Client: The target is a pentapeptide repeat-containing protein from Bacteroidota.

Target sequence: MDLTYFAEKKFEKEVYTAKPLAVGEYEDCEFRHCDFSNSSIAGSVFINCRFTDCNLMMCKTGGTALRDVKFSNCKLLGIRFENCDPFLLSVSFSKCILNLAGFFKMSLKKTAFTDCTLHETDFSGADLTQAVLANCDCHLAVFDRTNLTKADLRGAFNYQIDPTNNQVKKMKVSHDGLHGLLHRFDLDIR

Starting minibinder: MPLTKTQQISNALDALSDEQREELQRRIGRDAEPTPEWYERLYDYLGEVFPDLRPVVAEQRRARR

Computed backbone of the complex, before any changes:
């Protein structure tokens, strides 16, 4: 079945809470100040798209394709990216609120998170090889059986990552972040 | 293998009916920032809808302090 195709469109201040964005293939499109909260982008394909200043809180993503998609200053609270189509999935996040968002078992190699809030974000089983978490608040973010090989966490803070339960080989950390690898030992660090 | 507490909360959010998702959104606010009060309202509602989740939400409340 062929999806309706949209190319080089700009969607501004659209409200999709009552009527979701039409299921389609969106290429080189920009969504600015749009409200997708409690709505759906399931089944749609996004190629080289940007979401800026959008609210996607708890938006449904079943089968959504995200290929070279950038989220900037978006509310992505509670959204489950693991429900997206994994084929060629490529995303980046800047200034996003990803609290309670899900990345369970996803391949996120070389993915950039910049200036993001990641409170209770689920990275369990995810592959974050060579990912970058720059200026990210990882309070209660879940790293369980997560591959962080060569990941750059020098800009991340408030994380707790058990090195015996995660792959942390050559993971980059700052001196100020080392205590986040030691929390299970209940150390008195001064 | 037991689910993590975050996975249990995420699964609960997914299990809400459309009516329950609308009620949740009324309680937490459509554009509200995720403040401590926002989380209290979220956890309160999840505990109302899913009584078996109450120990999990209580632990997450404590962890956020």
């Amino acid at each position: 079945m062929d999806l309706t195709y949209f190319a080089e469109k700009k969607f501004e201040k659209e409200v999709y809470t009552a009527k979701p964005l039409a299921v389609g293939e969106y290429e080189d499109c920009e969504f600015r100040h749009c409200d997708f909260s409690n709505s759906s982008i399931a089944g749609s394909v996004f190629i080289n798209c940007r979401f800026t200043d959008c609210n996607l809180m708890m938006c449904k993503t079943g089968g959504t394709a995200l290929r070279d998609v950038k989220f900037s200053n978006c509310k992505l609270l509670g959204i489950r990216f693991e429900n997206c189509d994994p084929f060629l999935l490529s995303v980046s996040f800047s200034k996003c609120i990803l609290n309670l968002a899900g990345f369970f078992k996803m391949s996120l190699k070389k993915t950039a998170f910049t200036d993001c809030t990641l409170h209770e974000t689920d990275f369990s089983g995810a592959d974050l090889t060579q990912a970058v978490l720059a200026n990210c608040d990882c309070h209660l973010a879940v790293f369980d059986r997560t591959n962080l090989t060569k990941a750059d966490l020098r800009g991340a803070f408030n994380y707790q990552i058990d090195p015996t339960n995660n792959q942390v080989k050559k993971m980059k950390v700052s001196h100020d972040g080392l205590h986040g690898l030691l929390h299970r030992f209940d150390l008195d660090i001064r | 293998m037991p689910l993590t507490k975050t996975q249990q909360i995420s699964n609960a959010l997914d299990a809400l009916s459309d009516e329950q998702r609308e009620e949740l959104q009324r309680r937490i606010g459509r554009d509200a920032e995720p403040t401590p009060e926002w989380y209290e309202r979220l956890y309160d509602y999840l505990g109302e809808v899913f009584p078996d989740l109450r120990p999990v939400v209580a632990e997450q409340r404590r962890a956020r302090r």

Consultant: All structures and binding outcomes here are computed, not measured.

Client: What does p.Leu24Glu do? Leu24, in the binder's second helix, rests against the target's Met58.

Consultant: The variant is expected to be a far weaker binder. Glutamate only grazes the target's Asn38 and Met58, and binder Ile28 loses its contact with target Met57. A charge is probably costly beside these greasy methionines. The starting design remains the template on which replacements are made.

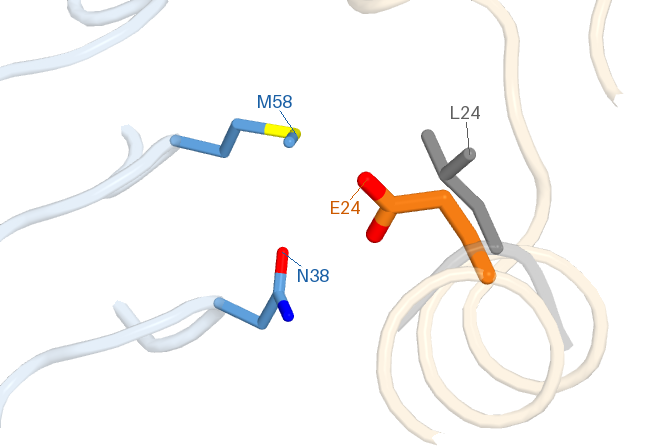
Binder p.Leu24Glu beside target Asn38 and Met58, with the old side chain gray, the new one orange and target residues blue. Dashes in these pictures mark polar contacts in a single prediction; the description keeps to bonds found in a majority of the models.

Client: And p.Thr6Lys/p.Leu24Thr? Thr6, in the first helix, touches the target's Asp122, while Leu24 covers its Met58.

Consultant: Computed binding goes down. Lys6 hydrogen-bonds to the backbone of target Leu100 and lies against Glu120, Asp122 and Val142. Thr24 still reaches Met58, but binder Leu13 no longer does. Thinner nonpolar cover may outweigh the new contacts, though neither replacement is isolated.

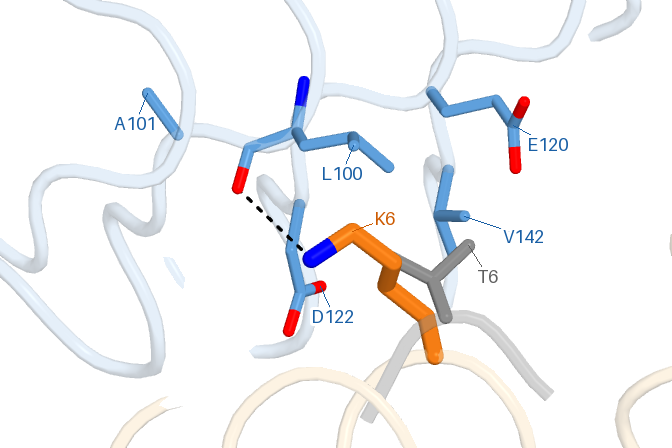
Binder p.Thr6Lys with target Leu100, Glu120, Asp122 and Val142.

Client: What about p.Ala63Glu, where the fourth helix meets the target's Leu140?

Consultant: Predicted binding is about the same, so the template keeps alanine. Glutamate also leans on Leu140, presumably through its carbon stem. At target Lys75, a salt bridge from binder Glu33 appears and a backbone hydrogen bond from binder Asp31 disappears.

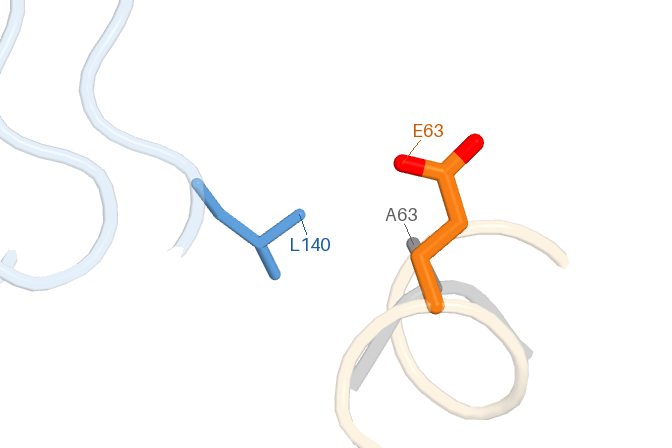
Binder p.Ala63Glu next to target Leu140.

Client: Asp31, in the binder's central loop, hydrogen-bonds to the target's Asn55 and, through its backbone, to Lys75. How does p.Asp31Asn fare?

Consultant: It comes out level in the prediction and is not adopted. Asparagine merely brushes both partners, suggesting that those bonds contribute little.

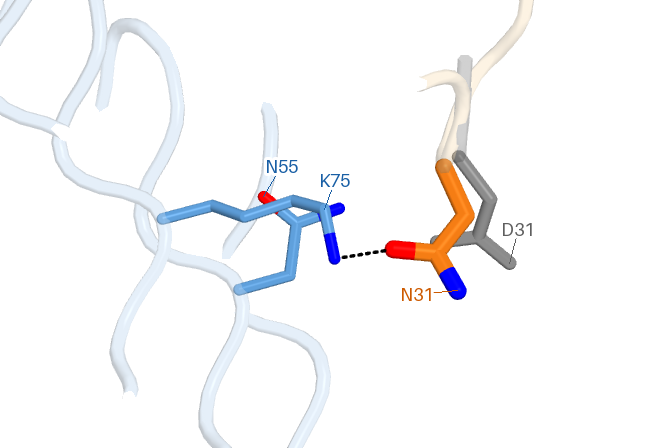
Binder p.Asp31Asn with target Asn55 and Lys75.

Client: Take p.Glu22Asp/p.Tyr39Leu. Glu22, in the second helix, skims the target's Asn38. Tyr39, in the third, hydrogen-bonds to its Asn99 and sits on Leu100.

Consultant: This pair is predicted to bind more weakly. Asp22 skims Asn38 as before, whereas Leu39 gives up both tyrosine contacts and hardly reaches target Glu120. Losing the ring and hydroxyl is a plausible cause, but the two replacements are not separated.

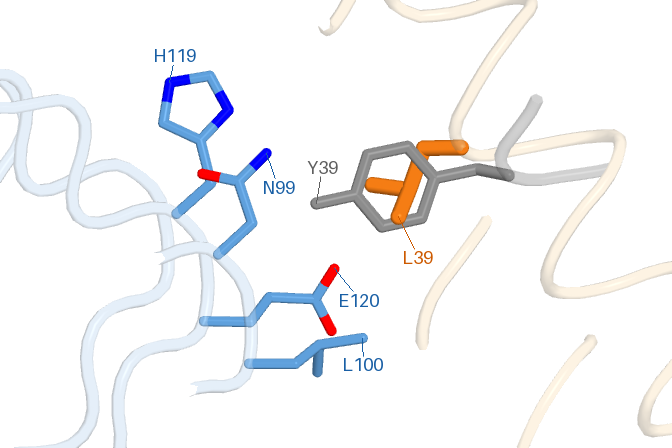
Binder p.Tyr39Leu with target Asn99, Leu100, His119 and Glu120.

Client: Tyr43, also in the third helix, hydrogen-bonds to the target's Glu120. What happens with p.Tyr43Arg?

Consultant: It scores far below the template, and the model cannot place the binder reliably. Arginine might seem a natural partner for glutamate, but the tyrosine ring may supply shape or helix packing that a flexible, charged chain cannot.

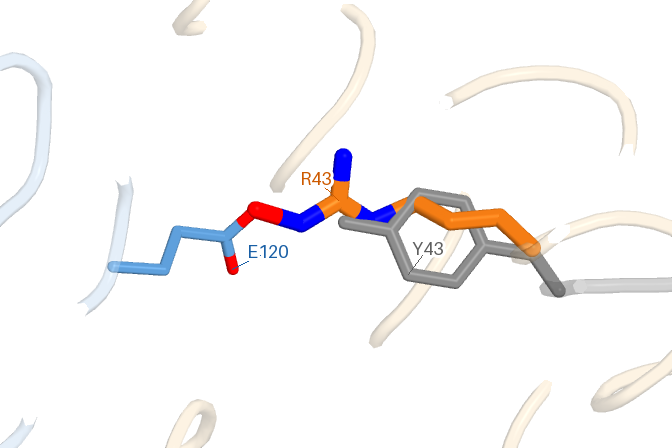
Binder p.Tyr43Arg and target Glu120.

Client: How about p.Asp18Lys/p.Arg21Lys in the second helix? Both positions lie near the target's Lys60, and Arg21 hydrogen-bonds to its Asn38 and the backbone of Met58.

Consultant: The variant comes out behind in the prediction. Lys21 loses both bonds while keeping a positive charge near Lys60, and Lys18 only grazes target Thr17 and Asn38. Binder Asp14 also loses its salt bridge to target Arg80. Arginine's branched tip may be needed, or the added positive charge may be unwelcome.

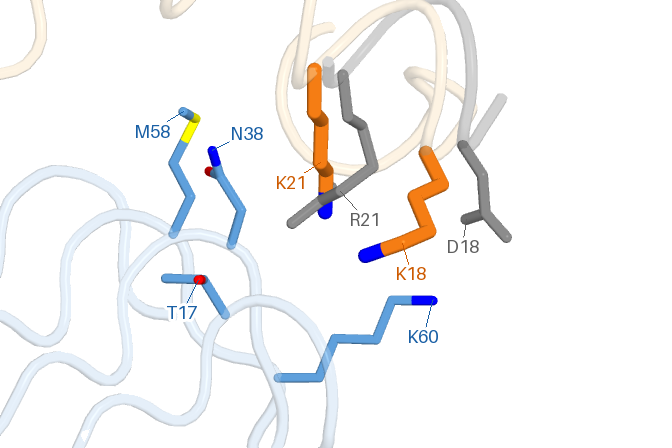
Binder p.Asp18Lys/p.Arg21Lys with target Thr17, Asn38, Met58 and Lys60.

Client: Consider p.Pro34Ser/p.Gln60Glu. Pro34, in the loop, nestles against the target's Leu77 and Ile97. Gln60, in the fourth helix, hydrogen-bonds to its Glu120.

Consultant: That is expected to be a weaker binder. Ser34 trades the nonpolar contacts for a hydrogen bond to target Asn99, and Glu60 puts a negative charge beside Glu120. Lost packing, repulsion or both could be responsible.

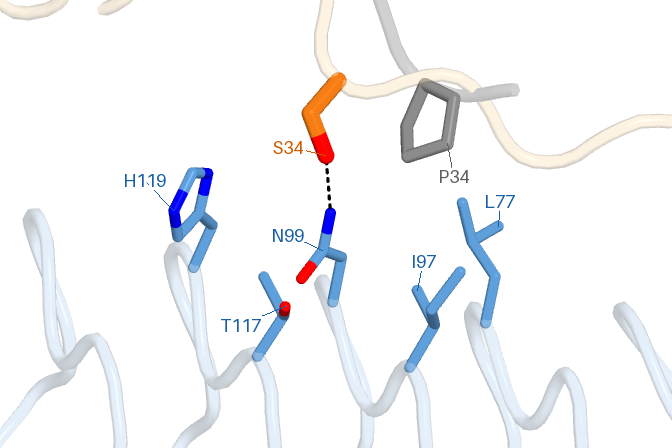
Binder p.Pro34Ser with target Leu77, Ile97 and Asn99.

Client: Arg30, in the same loop, lies on the target's Thr17, hydrogen-bonds to Ser37 and uses its backbone to bond with Asn55. What does p.Arg30Glu give?

Consultant: Computed binding drops. Glutamate holds no lasting contact with the target. Arginine's reach and hydrogen-bond donors probably secure this stretch of loop.

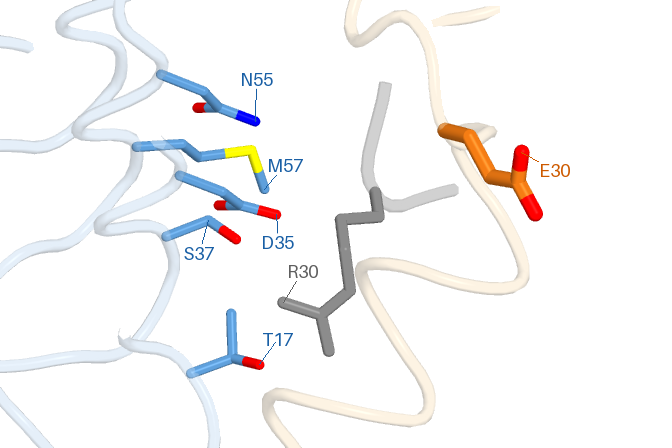
Binder p.Arg30Glu with target Thr17, Ser37 and Asn55.

Client: And p.Leu42Ala? This third-helix leucine only just reaches the target's Leu100.

Consultant: It is predicted to bind more weakly. Alanine makes no stable contact, but so faint a loss hardly explains the result. Leucine may support the binder's own core.

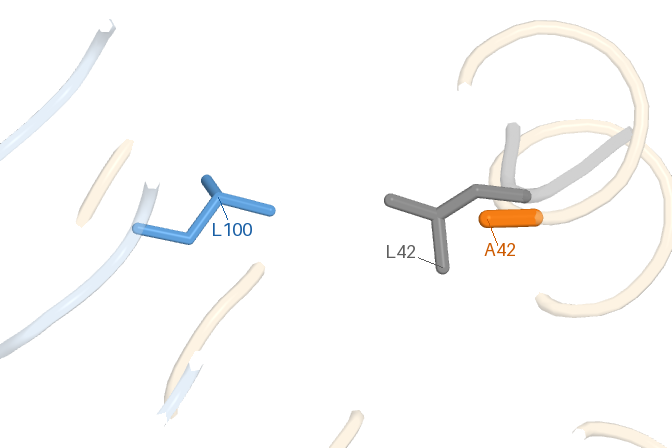
Binder p.Leu42Ala near target Leu100.

Client: Near the binder's C-terminus, Arg64 hydrogen-bonds to the target's His119, forms a salt bridge with Glu120 and touches Leu140. What about p.Arg64Met?

Consultant: The variant scores below the template. Methionine lies against target Glu120, His139 and Leu140, but makes neither polar link. Packing alone apparently does not replace a positive, hydrogen-bonding tip beside that glutamate.

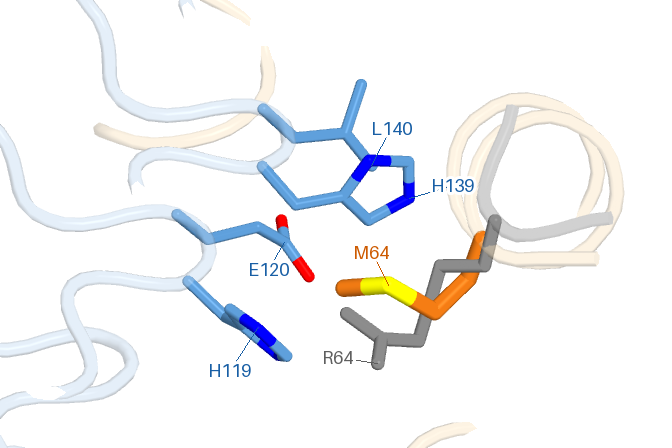
Binder p.Arg64Met with target His119, Glu120, His139 and Leu140.

Client: Asp14, in the first helix, forms a salt bridge with the target's Arg80. How does p.Asp14Ala compare?

Consultant: Computed binding hardly moves, and aspartate stays in the template. Alanine scarcely reaches Arg80, so the bridge seems dispensable, perhaps because water competes for both charges. Its loss is therefore an unlikely explanation for the lysine pair's result.

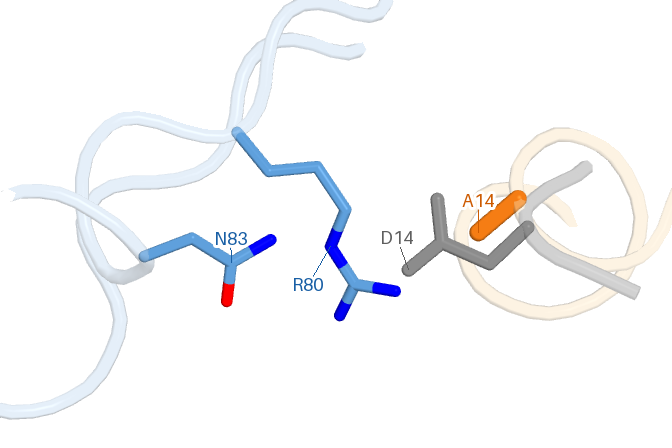
Binder p.Asp14Ala with target Arg80 and Asn83.

Client: What of p.Asp18Glu/p.Tyr39Leu? Asp18 lightly touches the target's Lys60, and Tyr39 engages its Asn99 and Leu100.

Consultant: The pair falls behind in the prediction. Neither new side chain keeps a steady hold on the target, although binder Ile9 and Ser10 pick up contacts with Leu100. Both variants containing Leu39 rank lower, which casts suspicion on that replacement without isolating it.

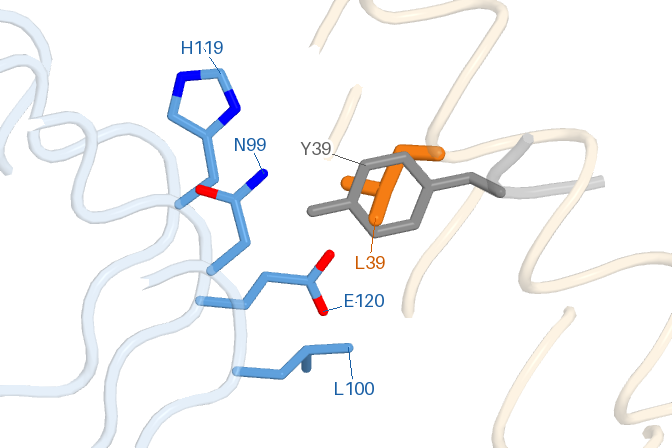
Binder p.Tyr39Leu with target Asn99, Leu100, His119 and Glu120.

Client: Leu13 and Leu24 both press on the target's Met58, from the first and second helices. What does p.Leu13Glu/p.Leu24Pro do?

Consultant: Computed binding goes down sharply, and no dependable bound arrangement emerges. Glutamate brings charge to a nonpolar contact, and proline tends to break a helix. Either could be enough.

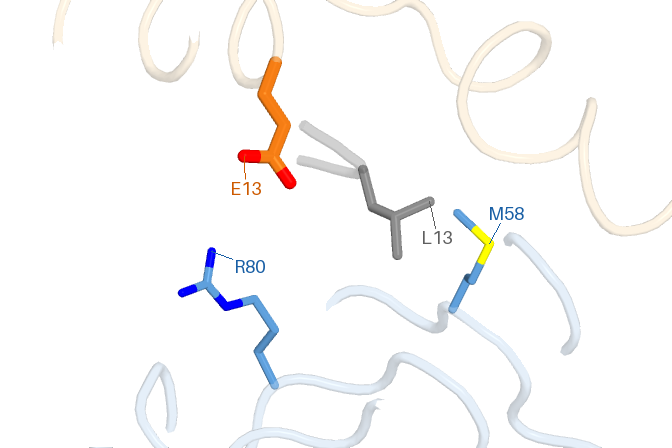
Binder p.Leu13Glu, laid onto the template's pose, with target Met58 and Arg80.

Client: And p.Pro36Asp? Pro36, early in the third helix, has no steady contact with the target.

Consultant: It is predicted to bind more tightly and becomes the template. Aspartate makes no steady contact either, though binder Gln7 now touches target Asp122. The contacts do not really explain the gain. A negative charge near a helix's start can stabilize it, so the effect may be indirect.

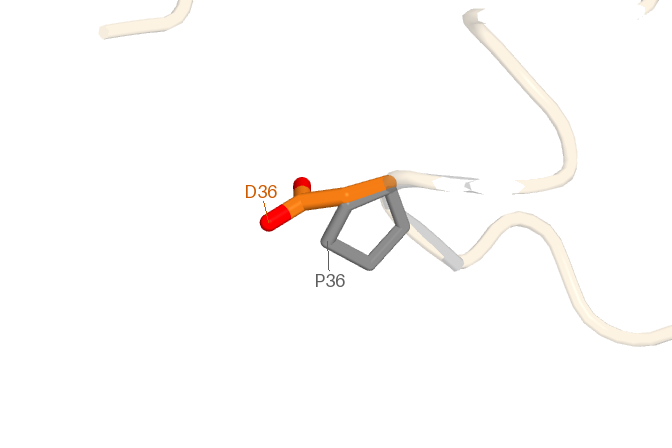
Binder p.Pro36Asp, with no target residue close enough to be drawn.

Client: How does p.Ala32Gly/p.Val57Ile fare? Ala32, in the loop, grazes the target's Lys75, while Val57, in the fourth helix, keeps no regular contact.

Consultant: It comes out ahead in the prediction, and both replacements join the template. Gly32 lightly touches target Met57, Lys75, Leu77 and Ile97, while Ile57 stays off the interface. Binder Thr6, Arg21 and Pro34 gain packing on target Val142, Lys60 and Asn99, respectively. Binder Gln25 lets go of target Asn38, and binder Asp31 loses a salt bridge to Lys75. Glycine may let the loop settle, or isoleucine may firm up the helix, but neither can be credited alone.

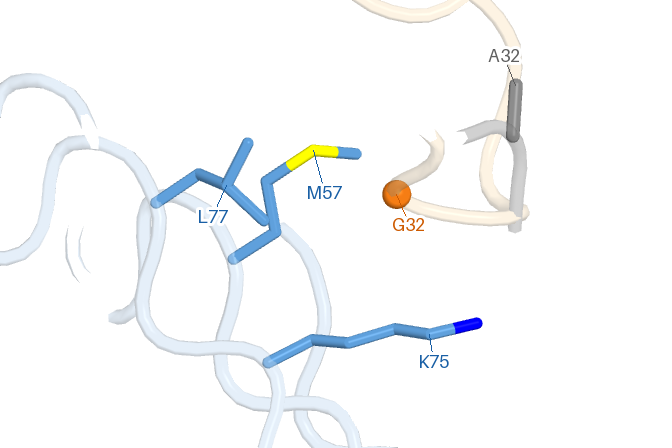
Binder p.Ala32Gly with target Met57, Lys75 and Leu77.

Client: In this template, Asp18 forms a salt bridge with the target's Lys60. What does p.Asp18Glu do by itself?

Consultant: It scores about even with the template and is left out. Glutamate makes no lasting contact, so this bridge also looks optional. That points further toward Leu39 as the problem in p.Asp18Glu/p.Tyr39Leu, although the template differs.

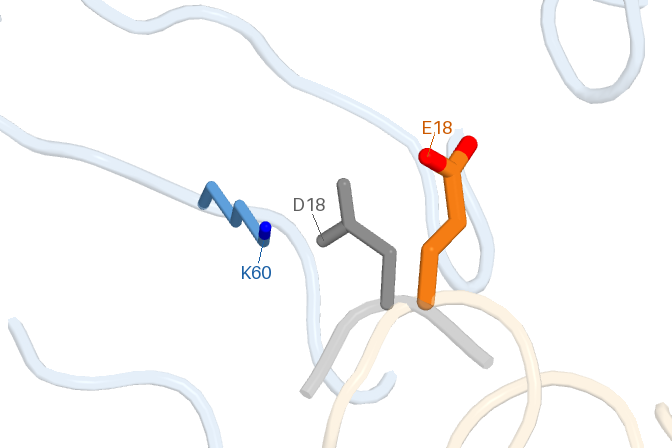
Binder p.Asp18Glu near target Lys60.

Client: Gln25, in the second helix, now only brushes the target's Ser37, Asn38 and Met57. What about p.Gln25Met?

Consultant: This is expected to be a stronger binder, and it is carried forward. Methionine packs against target Asn38 and Met58, and binder Glu22 gains a hydrogen bond to Asn38, while binder Thr6 leaves target Glu120. A flexible nonpolar chain probably suits the Met58 patch better than a loosely engaged amide.

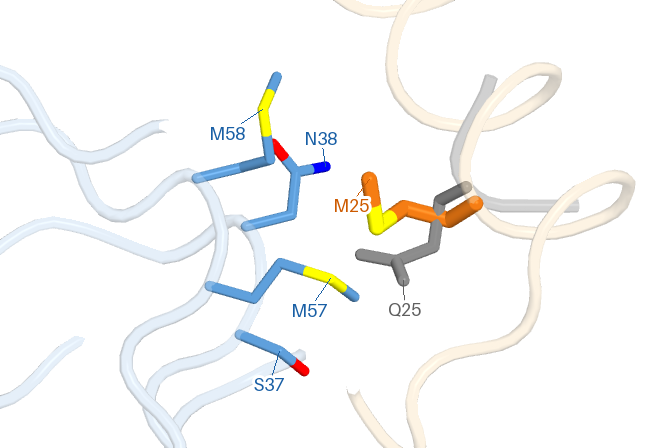
Binder p.Gln25Met with target Ser37, Asn38, Met57 and Met58.

Client: Which design is best overall?

Consultant: The one carrying p.Gln25Met/p.Ala32Gly/p.Pro36Asp/p.Val57Ile. It is predicted to bind far more tightly than the starting design, with a confidently modelled interface.

Final sequence: MPLTKTQQISNALDALSDEQREELMRRIGRDGEPTDEWYERLYDYLGEVFPDLRPVIAEQRRARR

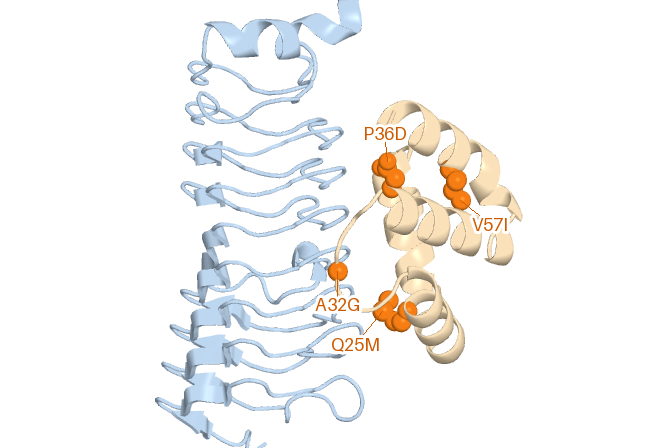
The whole final complex, with the target pale blue, the binder pale orange and side chains that differ from the start as orange spheres.

Client: What does this target want from a binder?

Consultant: The predictions favor nonpolar cover over the target's Met57 and Met58, supplied by binder Leu13, Met25 and Ile28, with leucine retained at 24. A second nonpolar patch, target Leu77, Ile97 and Leu100, receives binder Pro34 and Trp38, although the tryptophan is never varied.

Around these patches, the favored side chains are large hydrogen-bond donors. Binder Arg30 reaches target Ser37, Tyr43 reaches Glu120 and, on evidence from paired replacements, Arg21 reaches Asn38 and Tyr39 reaches Asn99. Arginine is also preferred to methionine at binder position 64, though in the final model it retains only its packing on target Leu140. With little direct contact, binder Asp36, Leu42 and the Gly32/Ile57 pair may help by shaping the binder itself.

The salt bridges from binder positions 14 and 18 appear optional, and positions 31 and 63 tolerate the replacements tried. The predictions argue against charge or proline facing the target's Met58, glutamate at binder position 30, arginine at 43, alanine at 42 and probably leucine at 39.